How does an antibody get a grip on a surface crowded with charged and polar side chains, all of them comfortable in water? Our target, a four helix bundle protein from Flavobacteriaceae, poses this problem, since burying such groups costs energy unless they find new partners.

Here is the target: MKDQKFDLEDRLVDFAVSAAIFCRDLPNDSVGVYYGNQLLRSSGSAALNFGELQGTNSDRDFIHKAGLSLKELKESRVNLKILKKLEYANTQKSEGLQDEAEQLIKIIATIIKNKKG

And here is the starting antibody Fv: VH: QITLKESGPTLVKPTQTLTLTCTFSGFWLFTNSLFISWIRQPPGKALEWLASINYKDEKANNPSLKSRLTVTKDTSKNQVVLTMTNMDPVDTATYYCARLRGGEGNLWYFDVWGQGTLVTVSS VL: DIQMTQSPSSLSTSVGDRVTITCRASQGISNDLAWYQQKPGKAPKLLIYAADILESGVASRFSGSGSGTDFTFTISSLQPEDVATYFCQQDKTDSLTFGQGTKLEIK

Predicted structure:
């Protein structure tokens, strides 16, 4: 299975894409538009902030950018919980995205902890 | 609730081709860290991994069985299909599908299993 | 392929006893090892991954240790519901392999 290693940046991109597809299925009312736009922004920002880690010049800069990615994932998780409680979306998809957000949060939190040393 | 369920024939004759379907629910394949896998267990013997597939059709097969195995998926139906050619009585086993997950440290483990289906190969 | 050898192949002991099962890999696998429980007639259930990390929802009496080639699975105080076969699994190479299993029974 060693040829099956995942790329964390790709995993975050996959999350952002899946969240965007999920948002297209939301009701086109003021509530769906508001939370849909918030989820698009946070899930996209999580991937973008993580993608910038290759360009950091210091451990402090790395931790800061990874922290921003972590913050955006936590926002995405809460947004998905709200949309589920509103019954605005497919339950399987919202739960799948919430589970993935939890895993990504754990992974990035561990990366930050290890970098701090 | 995450579930996986195996379906297909329970009796197959020697030389025939076995086709098994894994239908899963409660998640979908959307990330490179999730695979649906097939594992078998002959009566009273060890588990043997057969094949795995992810959302991009990236596949891994047990090298000893590679020529006999095909794994495919239908994402619209949440299904993964195993085909195993030239069945023999030694292939009698319980066949499981399971979700293979990549976690911390790029370690791979089977976090959810189906209940399995017994396939008997005999005349 | 990496061969995974478990010992003992079977074990009979009393409720409350400490149970130790070992798994040896034919090559170094770092900590790329998982432990599963399989009750009679049921599918395997993941207990431990990365050699020593307990899966969410698994009782704290289960633990794992080791790295490289020698790994140990421990039940600190055997309970009646722990009657099962226990398997190790490695994922270091291009194929996944399992140990042959250890059948655990209560006297």
């Amino acid at each position: 299975m060693k040829d099956q290693k995942f790329d964390l940046e790709d995993r975050l991109v996959d999350f952002a894409v899946s969240a965007a597809i999920f948002c297209r299925d939301l009701p086109n009312d003021s509530v769906g538009v508001y939370y849909g736009n918030q989820l698009l922004r946070s899930s996209g920002s999580a991937a973008l902030n993580f993608g910038e880690l290759q360009g950091t010049n210091s451990d402090r800069d790395f931790i800061h950018k990874a922290g921003l990615s972590l913050k955006e994932l936590k926002e995405s998780r809460v947004n998905l919980k709200i949309l589920k409680k509103l019954e605005y979306a497919n339950t399987q998809k919202s739960e799948g995205l919430q589970d993935e957000a939890e895993q990504l949060i754990k992974i990035i939190a561990t990366i930050i902890k290890n970098k701090k040393g | 609730q995450i579930t996986l369920k195996e379906s297909g024939p329970t009796l197959v004759k020697p030389t025939q081709t076995l086709t098994l379907t894994c239908t899963f629910s409660g998640f979908w394949l959307f990330t490179n860290s999730l695979f649906i896998s097939w594992i078998r267990q002959p009566p009273g013997k060890a588990l043997e991994w057969l094949a795995s597939i992810n959302y991009k059709d990236e596949k891994a097969n047990n090298p000893s069985l590679k020529s006999r195995l095909t794994v495919t998926k239908d994402t619209s139906k949440n299904q993964v299909v195993l085909t195993m050619t030239n069945m023999d009585p030694v292939d009698t086993a319980t066949y499981y599908c399971a979700r293979l997950r990549g976690g911390e440290g790029n370690l791979w483990y089977f976090d959810v299993w189906g209940q399995g289906t017994l396939v008997t190969v005999s005349s | 392929d990496i061969q995974m050898t478990q010992s003992p192949s079977s074990l009979s002991t009393s409720v409350g006893d400490r149970v130790t099962i070992t798994c040896r890999a034919s090559q170094g696998i770092s900590n790329d090892l998982a432990w599963y429980q399989q009750k009679p007639g049921k599918a395997p259930k993941l207990l431990i991954y990365a050699a020593d990390i307990l899966e969410s929802g698994v009782a704290s009496r289960f633990s794992g240790s080791g790295s490289g080639t020698d790994f140990t699975f421990t039940i600190s105080s055997l309970q009646p519901e722990d009657v099962a076969t226990y398997f190790c699994q490695q994922d270091k190479t291009d194929s996944l392999t399992f140990g042959q299993g250890t059948k655990l029974e209560i006297k």

Residues are numbered sequentially along each chain, not by an antibody scheme. Every structure and every change in binding here comes from computation, and none has been measured.

The first trial swaps heavy Asn32 to Ser, in CDR-H1. The starting antibody cannot be placed reliably on the target, so we don't know what the asparagine touches. Predicted binding is essentially unchanged. The serine's backbone hydrogen-bonds to target Asp14, but the swap is not kept.

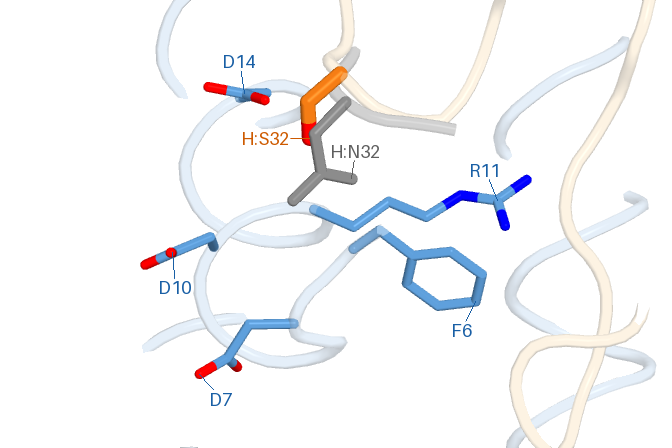
Heavy Asn32 to Ser, with the old side chain gray, the new one orange, and target residues, including Asp7 and Asp14, blue. In every panel, a dashed line is a polar contact in that particular model; the description keeps to bonds found in a majority of the models.

Next door, we try heavy Ser33 to Asn, again with no known contacts. Predicted binding is weaker. No trustworthy pose emerges to tell us why.

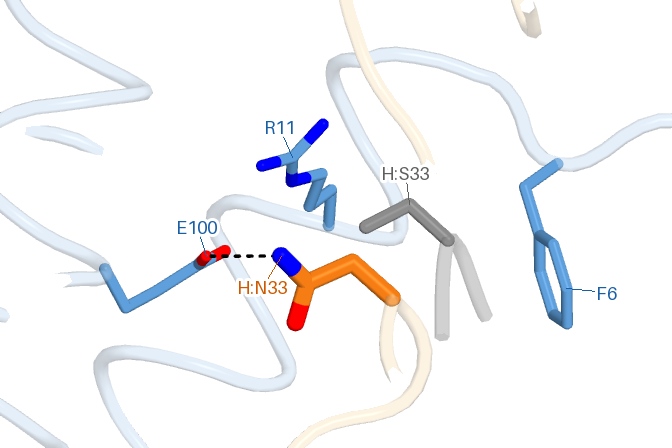
Heavy Ser33 to Asn, with target Phe6, Arg11 and Glu100.

Now to CDR-H3, where heavy Glu104 to Leu removes a charge whose partners are unknown. This is expected to reduce affinity. The placement remains uncertain, so contacts offer no explanation.

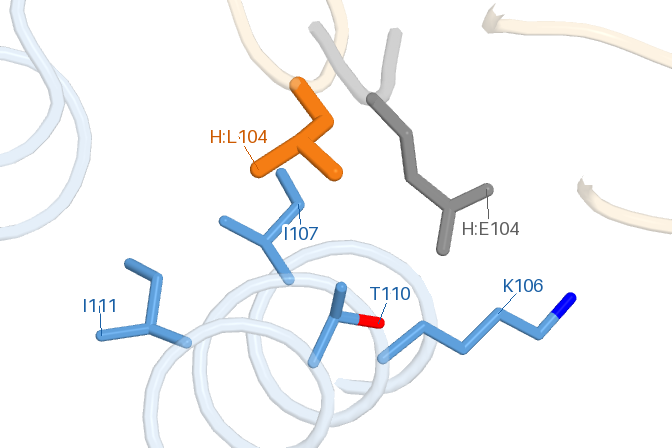
Heavy Glu104 to Leu, with target Lys106, Ile107, Thr110 and Ile111.

In the same unplaced loop, heavy Asn106 to Phe trades an amide for an aromatic ring. The variant is predicted to bind more weakly, and it too lacks a dependable pose.

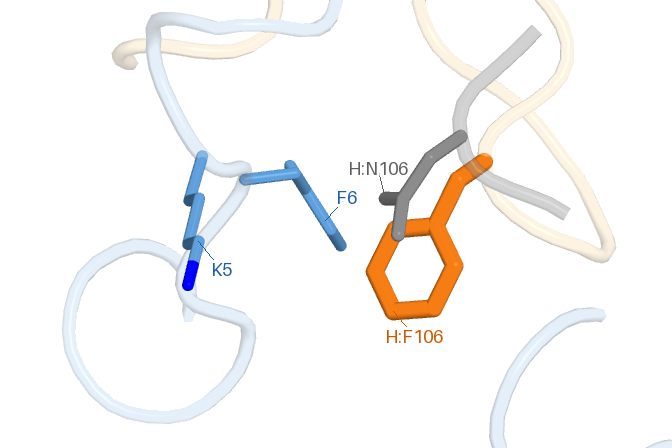
Heavy Asn106 to Phe, with target Lys5 and Phe6.

What about heavy Glu104 to Asn, which drops the charge but stays polar? Predicted binding is reduced. Both neutral replacements fare worse, so the carboxylate may matter, although we have no reliable contacts to check that against.

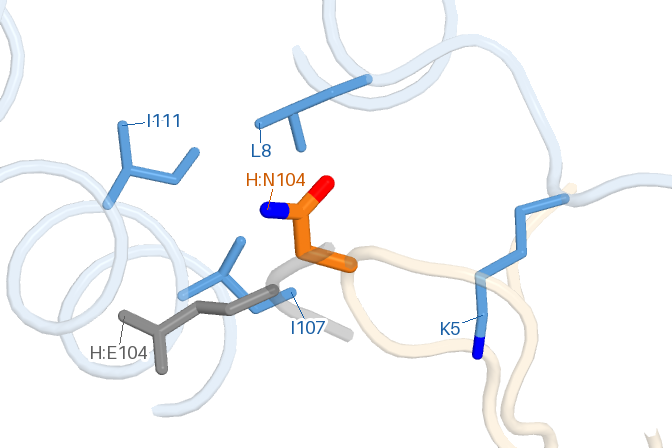
Heavy Glu104 to Asn, with target Lys5, Leu8, Ile107 and Ile111 and the old binder laid onto the new pose.

Still working from the starting design, we swap heavy Gly105 to Glu, giving the loop another acid. Predicted binding is far stronger, and this becomes the best design so far. We now have a credible pose, yet the glutamate only grazes target Thr110 and Asn114. That hardly explains so large a gain; perhaps replacing a flexible glycine steadies the loop.

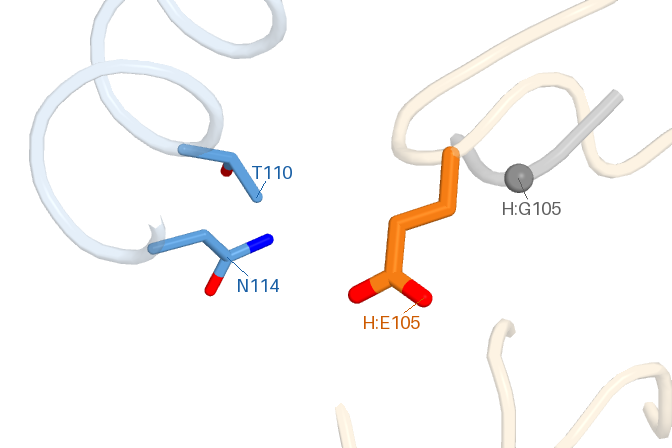
Heavy Gly105 to Glu, with target Thr110 and Asn114.

On that background comes heavy Asn106 to Leu. The asparagine rests against target Lys5 and Phe6 and hydrogen-bonds to the latter's backbone. Predicted binding is weaker. The antibody shifts, the leucine meets target Ile111, and heavy Phe30 leaves target Ser18 and Leu97. The amide may help anchor the loop with a bond that neither leucine nor phenylalanine side chains can make.

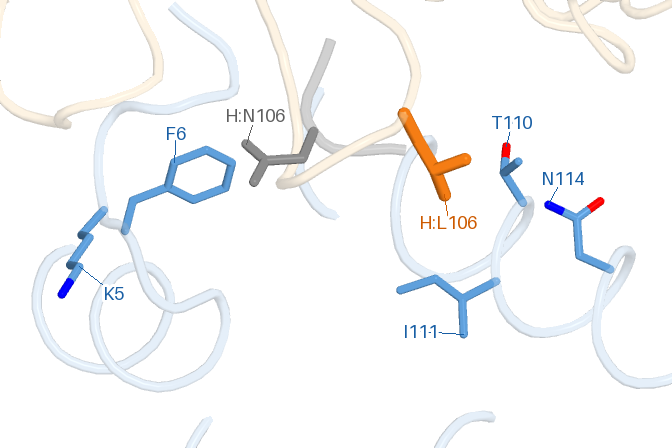
Heavy Asn106 to Leu, with target Lys5, Phe6 and Ile111.

The next trial combines heavy Trp28 to Phe, heavy Arg101 to Leu and light Lys92 to Glu. The tryptophan lies against target Lys93 and Leu97. The arginine forms salt bridges with target Asp99 and Glu100, touches Gln103 and sits near the like-charged Arg11, while the lysine brushes target Lys2. Predicted binding is greatly reduced, and the pose becomes unreliable. Lost salt bridges and a smaller ring are plausible causes, but we cannot separate the swaps.

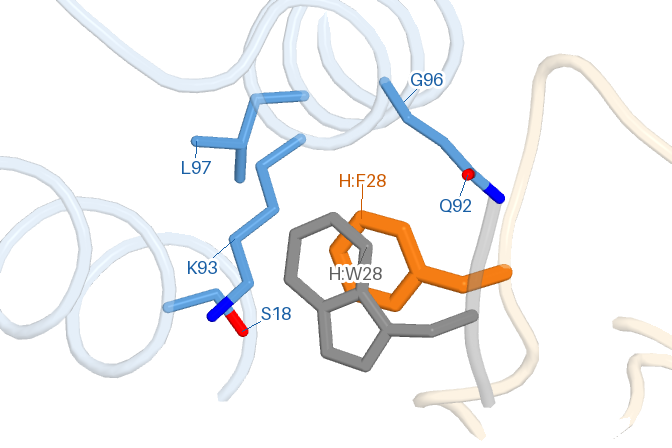
Heavy Trp28 to Phe, with target Lys93, Gly96 and Leu97.

Now take heavy Asn32 to Ser, heavy Tyr55 to Thr and light Lys92 to Glu. The asparagine touches target Phe6 and bonds to the backbone of Asp7. The tyrosine, in CDR-H2, leans on target Asp14 and hydrogen-bonds to it, and the lysine skims target Lys2. Predicted binding is improved, so all three carry forward. The serine just reaches target Asp14, the threonine has no lasting contact, and heavy Thr31 picks up a hydrogen bond to that aspartate. Light Glu92 forms a salt bridge with target Lys2, which may help, though no single swap can claim the gain.

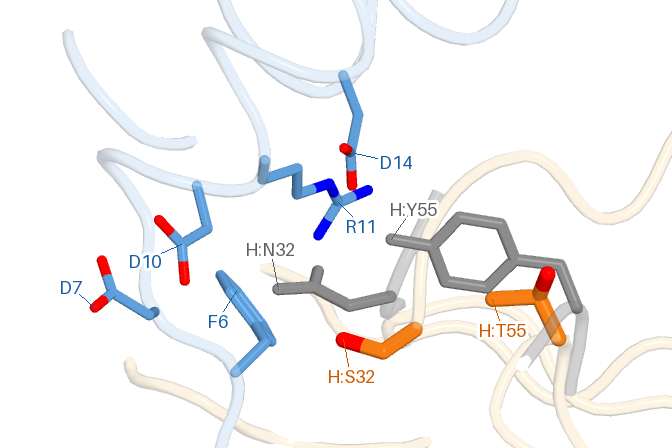
Heavy Asn32 to Ser and heavy Tyr55 to Thr, with target Phe6, Asp7 and Asp14.

Heavy Ser33 to Gly removes a residue that touches target Phe6 and Arg11 and hydrogen-bonds to the arginine. The result is predicted to bind more tightly, and we keep it. Glycine scarcely meets that arginine, and heavy Thr31 loses its hold on target Asp14. The contacts don't explain the gain; possibly the loop prefers little bulk here, which would fit the earlier asparagine result.

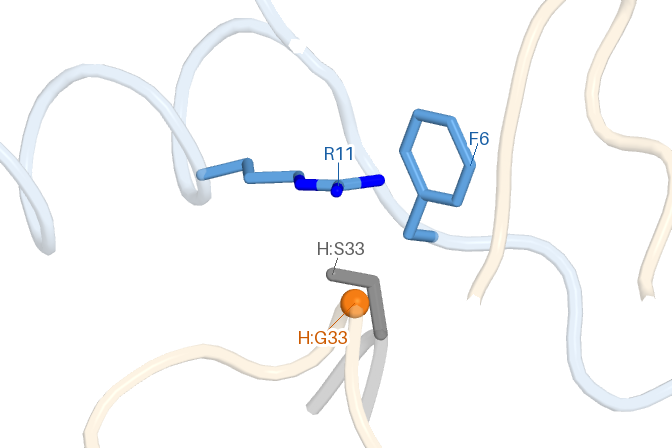
Heavy Ser33 to Gly, with target Phe6 and Arg11.

Then heavy Thr55 to Tyr restores the original residue where threonine makes no consistent contact. This is expected to enhance affinity, and it joins the best design so far. Tyrosine again presses on target Asp14 and hydrogen-bonds to it. Both residues carry a hydroxyl, so the difference is probably reach, and the earlier trio likely gained despite its threonine.

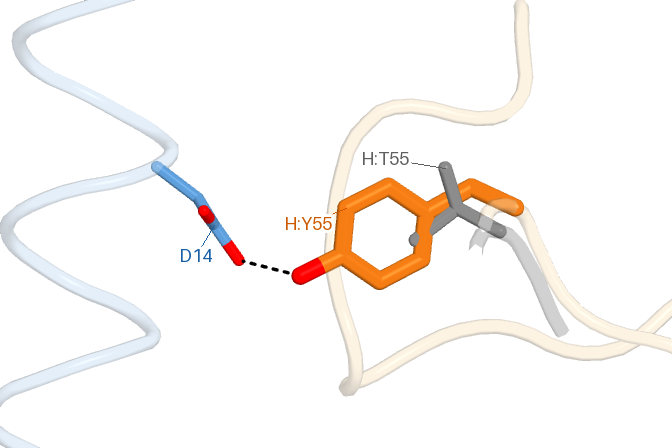
Heavy Thr55 to Tyr, with target Asp14.

Consider heavy Phe27 to Asn, Phe30 to Tyr and Arg99 to Tyr together. Heavy Phe27 brushes target Gln92 and Gly96, heavy Phe30 nestles among target Ser18, Gly96, Leu97 and Glu100, and the arginine pairs with target Asp99. Predicted binding is much weaker. In a shifted pose, heavy Asn27 meets target Gln92, but heavy Tyr30 only grazes target Ser18, heavy Tyr99 finds no steady partner, and heavy Trp28 loses its packing. The cost may come from the disturbed aromatic patch, the missing salt bridge, or both.

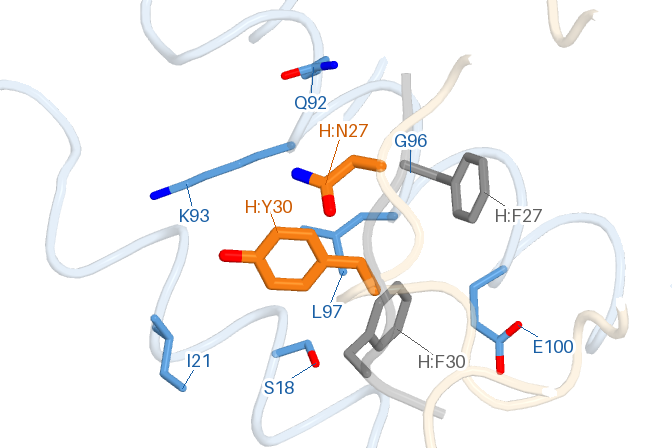
Heavy Phe30 to Tyr and heavy Phe27 to Asn, with target Ser18, Gln92, Gly96 and Leu97.

Another trial joins heavy Thr31 to Ser, Phe35 to Tyr and Glu104 to Leu. The threonine touches and hydrogen-bonds to target Glu100, and the phenylalanine contacts target Met1 and Gln4. The glutamate bonds to target Gln103 while lying along Lys106 and Thr110. Predicted binding is sharply reduced. Serine keeps the hydrogen bond and tyrosine adds one to target Gln4, but leucine retains only target Thr110. Given the earlier single swaps, the lost glutamate is a reasonable suspect, though it isn't isolated here.

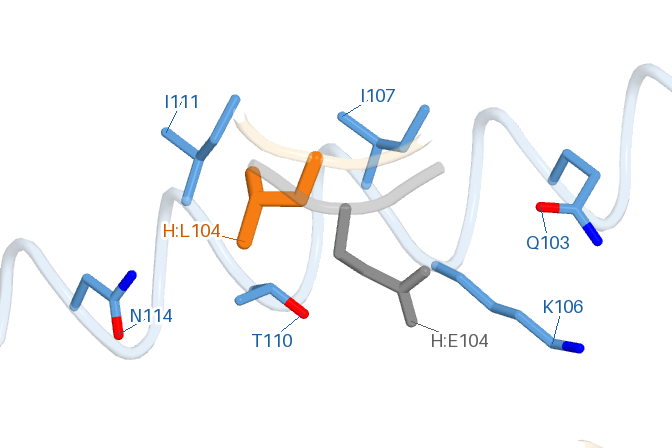
Heavy Glu104 to Leu, with target Gln103, Lys106 and Thr110.

We next combine heavy Phe35 to Tyr, Asn54 to Thr and Tyr55 to Val. The phenylalanine sits on target Met1 and Gln4, the asparagine has no regular partner, and the tyrosine holds target Asp14. This design is predicted to bind far more weakly. The antibody moves, heavy Tyr35 keeps only target Met1, and neither CDR-H2 replacement engages steadily. Valine, like threonine, probably cannot reach the aspartate, though the other swaps may contribute.

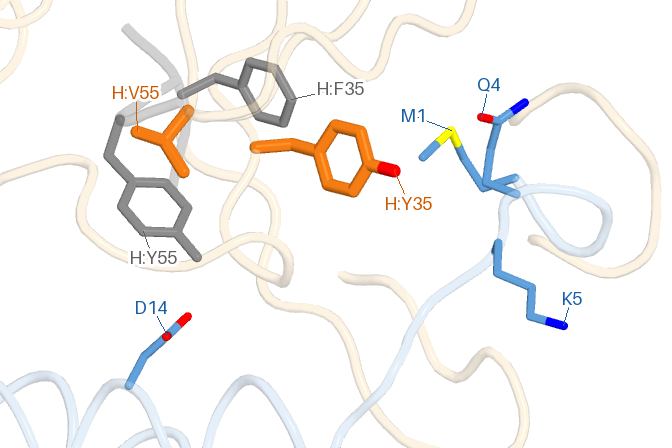
Heavy Phe35 to Tyr and heavy Tyr55 to Val, with target Met1, Gln4 and Asp14.

Over in CDR-L3, light Thr93 to Lys changes a residue that bonds to target Lys2, backbone to backbone. Predicted binding is about the same, and threonine stays. Lysine makes that bond and a similar one to target Met1, suggesting that the main chain does the work here.

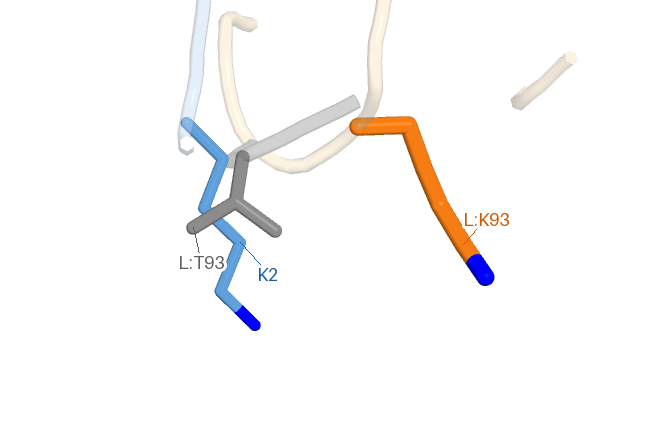
Light Thr93 to Lys, with target Lys2 and the old binder laid onto the new pose.

Back in CDR-H3, we try heavy Gly102 to Gln, Glu104 to Tyr and Leu107 to Thr. The glycine's backbone bonds to target Arg11, the glutamate engages target Gln103, Lys106 and Thr110, and the leucine has no persistent contact. The set is expected to reduce affinity greatly. Glutamine adds a bond to target Arg11, tyrosine bonds to target Asn114, and threonine brushes target Lys2. Meanwhile heavy Thr31 loses target Glu100, and heavy Tyr55 no longer packs against target Asp14. The new contacts apparently don't repay those lost.

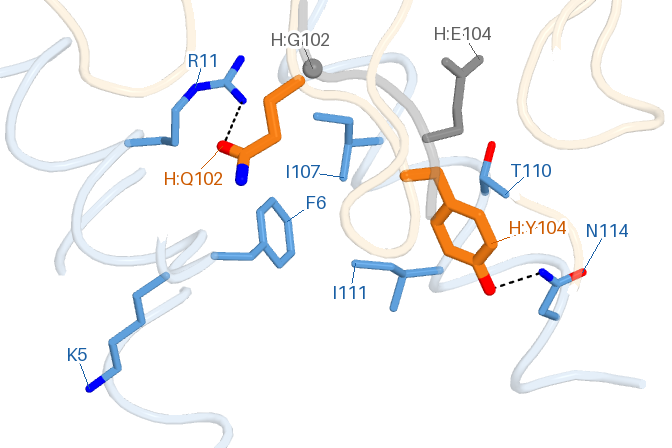
Heavy Glu104 to Tyr and heavy Gly102 to Gln, with target Phe6, Arg11, Thr110 and Asn114.

Heavy Ser52 to Trp puts a large ring at a CDR-H2 position with no stable target contact. Predicted binding is far weaker. The ring reaches target Met1 and Gln4, but the pose changes, taking heavy Trp28 off target Lys93 and Gly96, and heavy Phe30 off target Ser18. The added bulk may lever the antibody out of position.

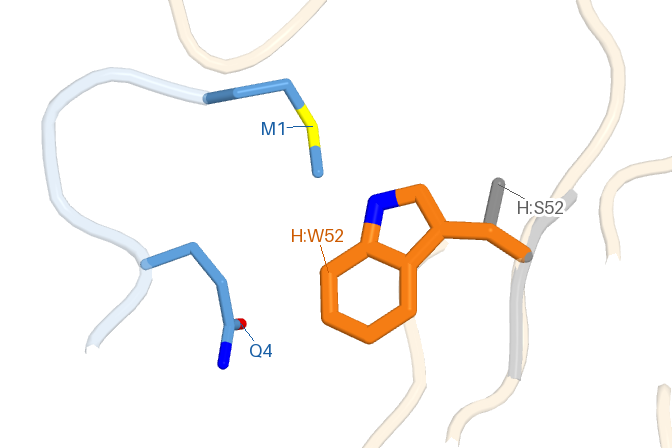
Heavy Ser52 to Trp, with target Met1 and Gln4 and the old binder laid onto the new pose.

So the best design overall is the one that restores heavy Tyr55: VH: QITLKESGPTLVKPTQTLTLTCTFSGFWLFTSGLFISWIRQPPGKALEWLASINYKDEKANNPSLKSRLTVTKDTSKNQVVLTMTNMDPVDTATYYCARLRGGEENLWYFDVWGQGTLVTVSS VL: DIQMTQSPSSLSTSVGDRVTITCRASQGISNDLAWYQQKPGKAPKLLIYAADILESGVASRFSGSGSGTDFTFTISSLQPEDVATYFCQQDETDSLTFGQGTKLEIK

It differs from the start by heavy Asn32 to Ser, Ser33 to Gly and Gly105 to Glu, plus light Lys92 to Glu. Its predicted binding is far stronger, and its interface is modelled with confidence.

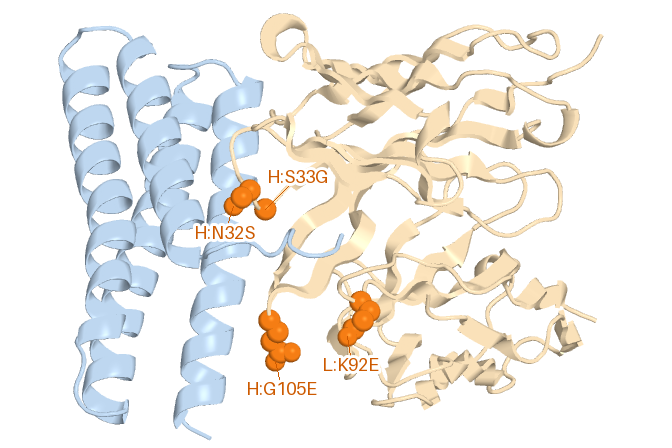
The final complex, with the target pale blue, the binder pale orange, and side chains that differ from the start as orange spheres.

What, then, does this target want? The predictions favor aromatic packing combined with well-placed polar groups. Heavy Trp28 and Phe30 cover target Gly96 and Leu97, and heavy Arg99 and Arg101 pair with target Asp99, although these positions are tested only in combinations. Heavy Phe35 and Trp108 lie against the target's N-terminal stretch.

Single swaps give firmer guidance. In the heavy chain, the predictions favor a tyrosine at 55 to reach target Asp14, glutamates at 104 and 105 bonding to target Gln103 and Asn114, an asparagine at 106 for the backbone of target Phe6, and a glycine at 33. They argue against bulk at heavy 52, a neutral residue at heavy 104 and hydrophobic side chains at heavy 106, and against buying a new contact at the cost of those that hold the antibody in place.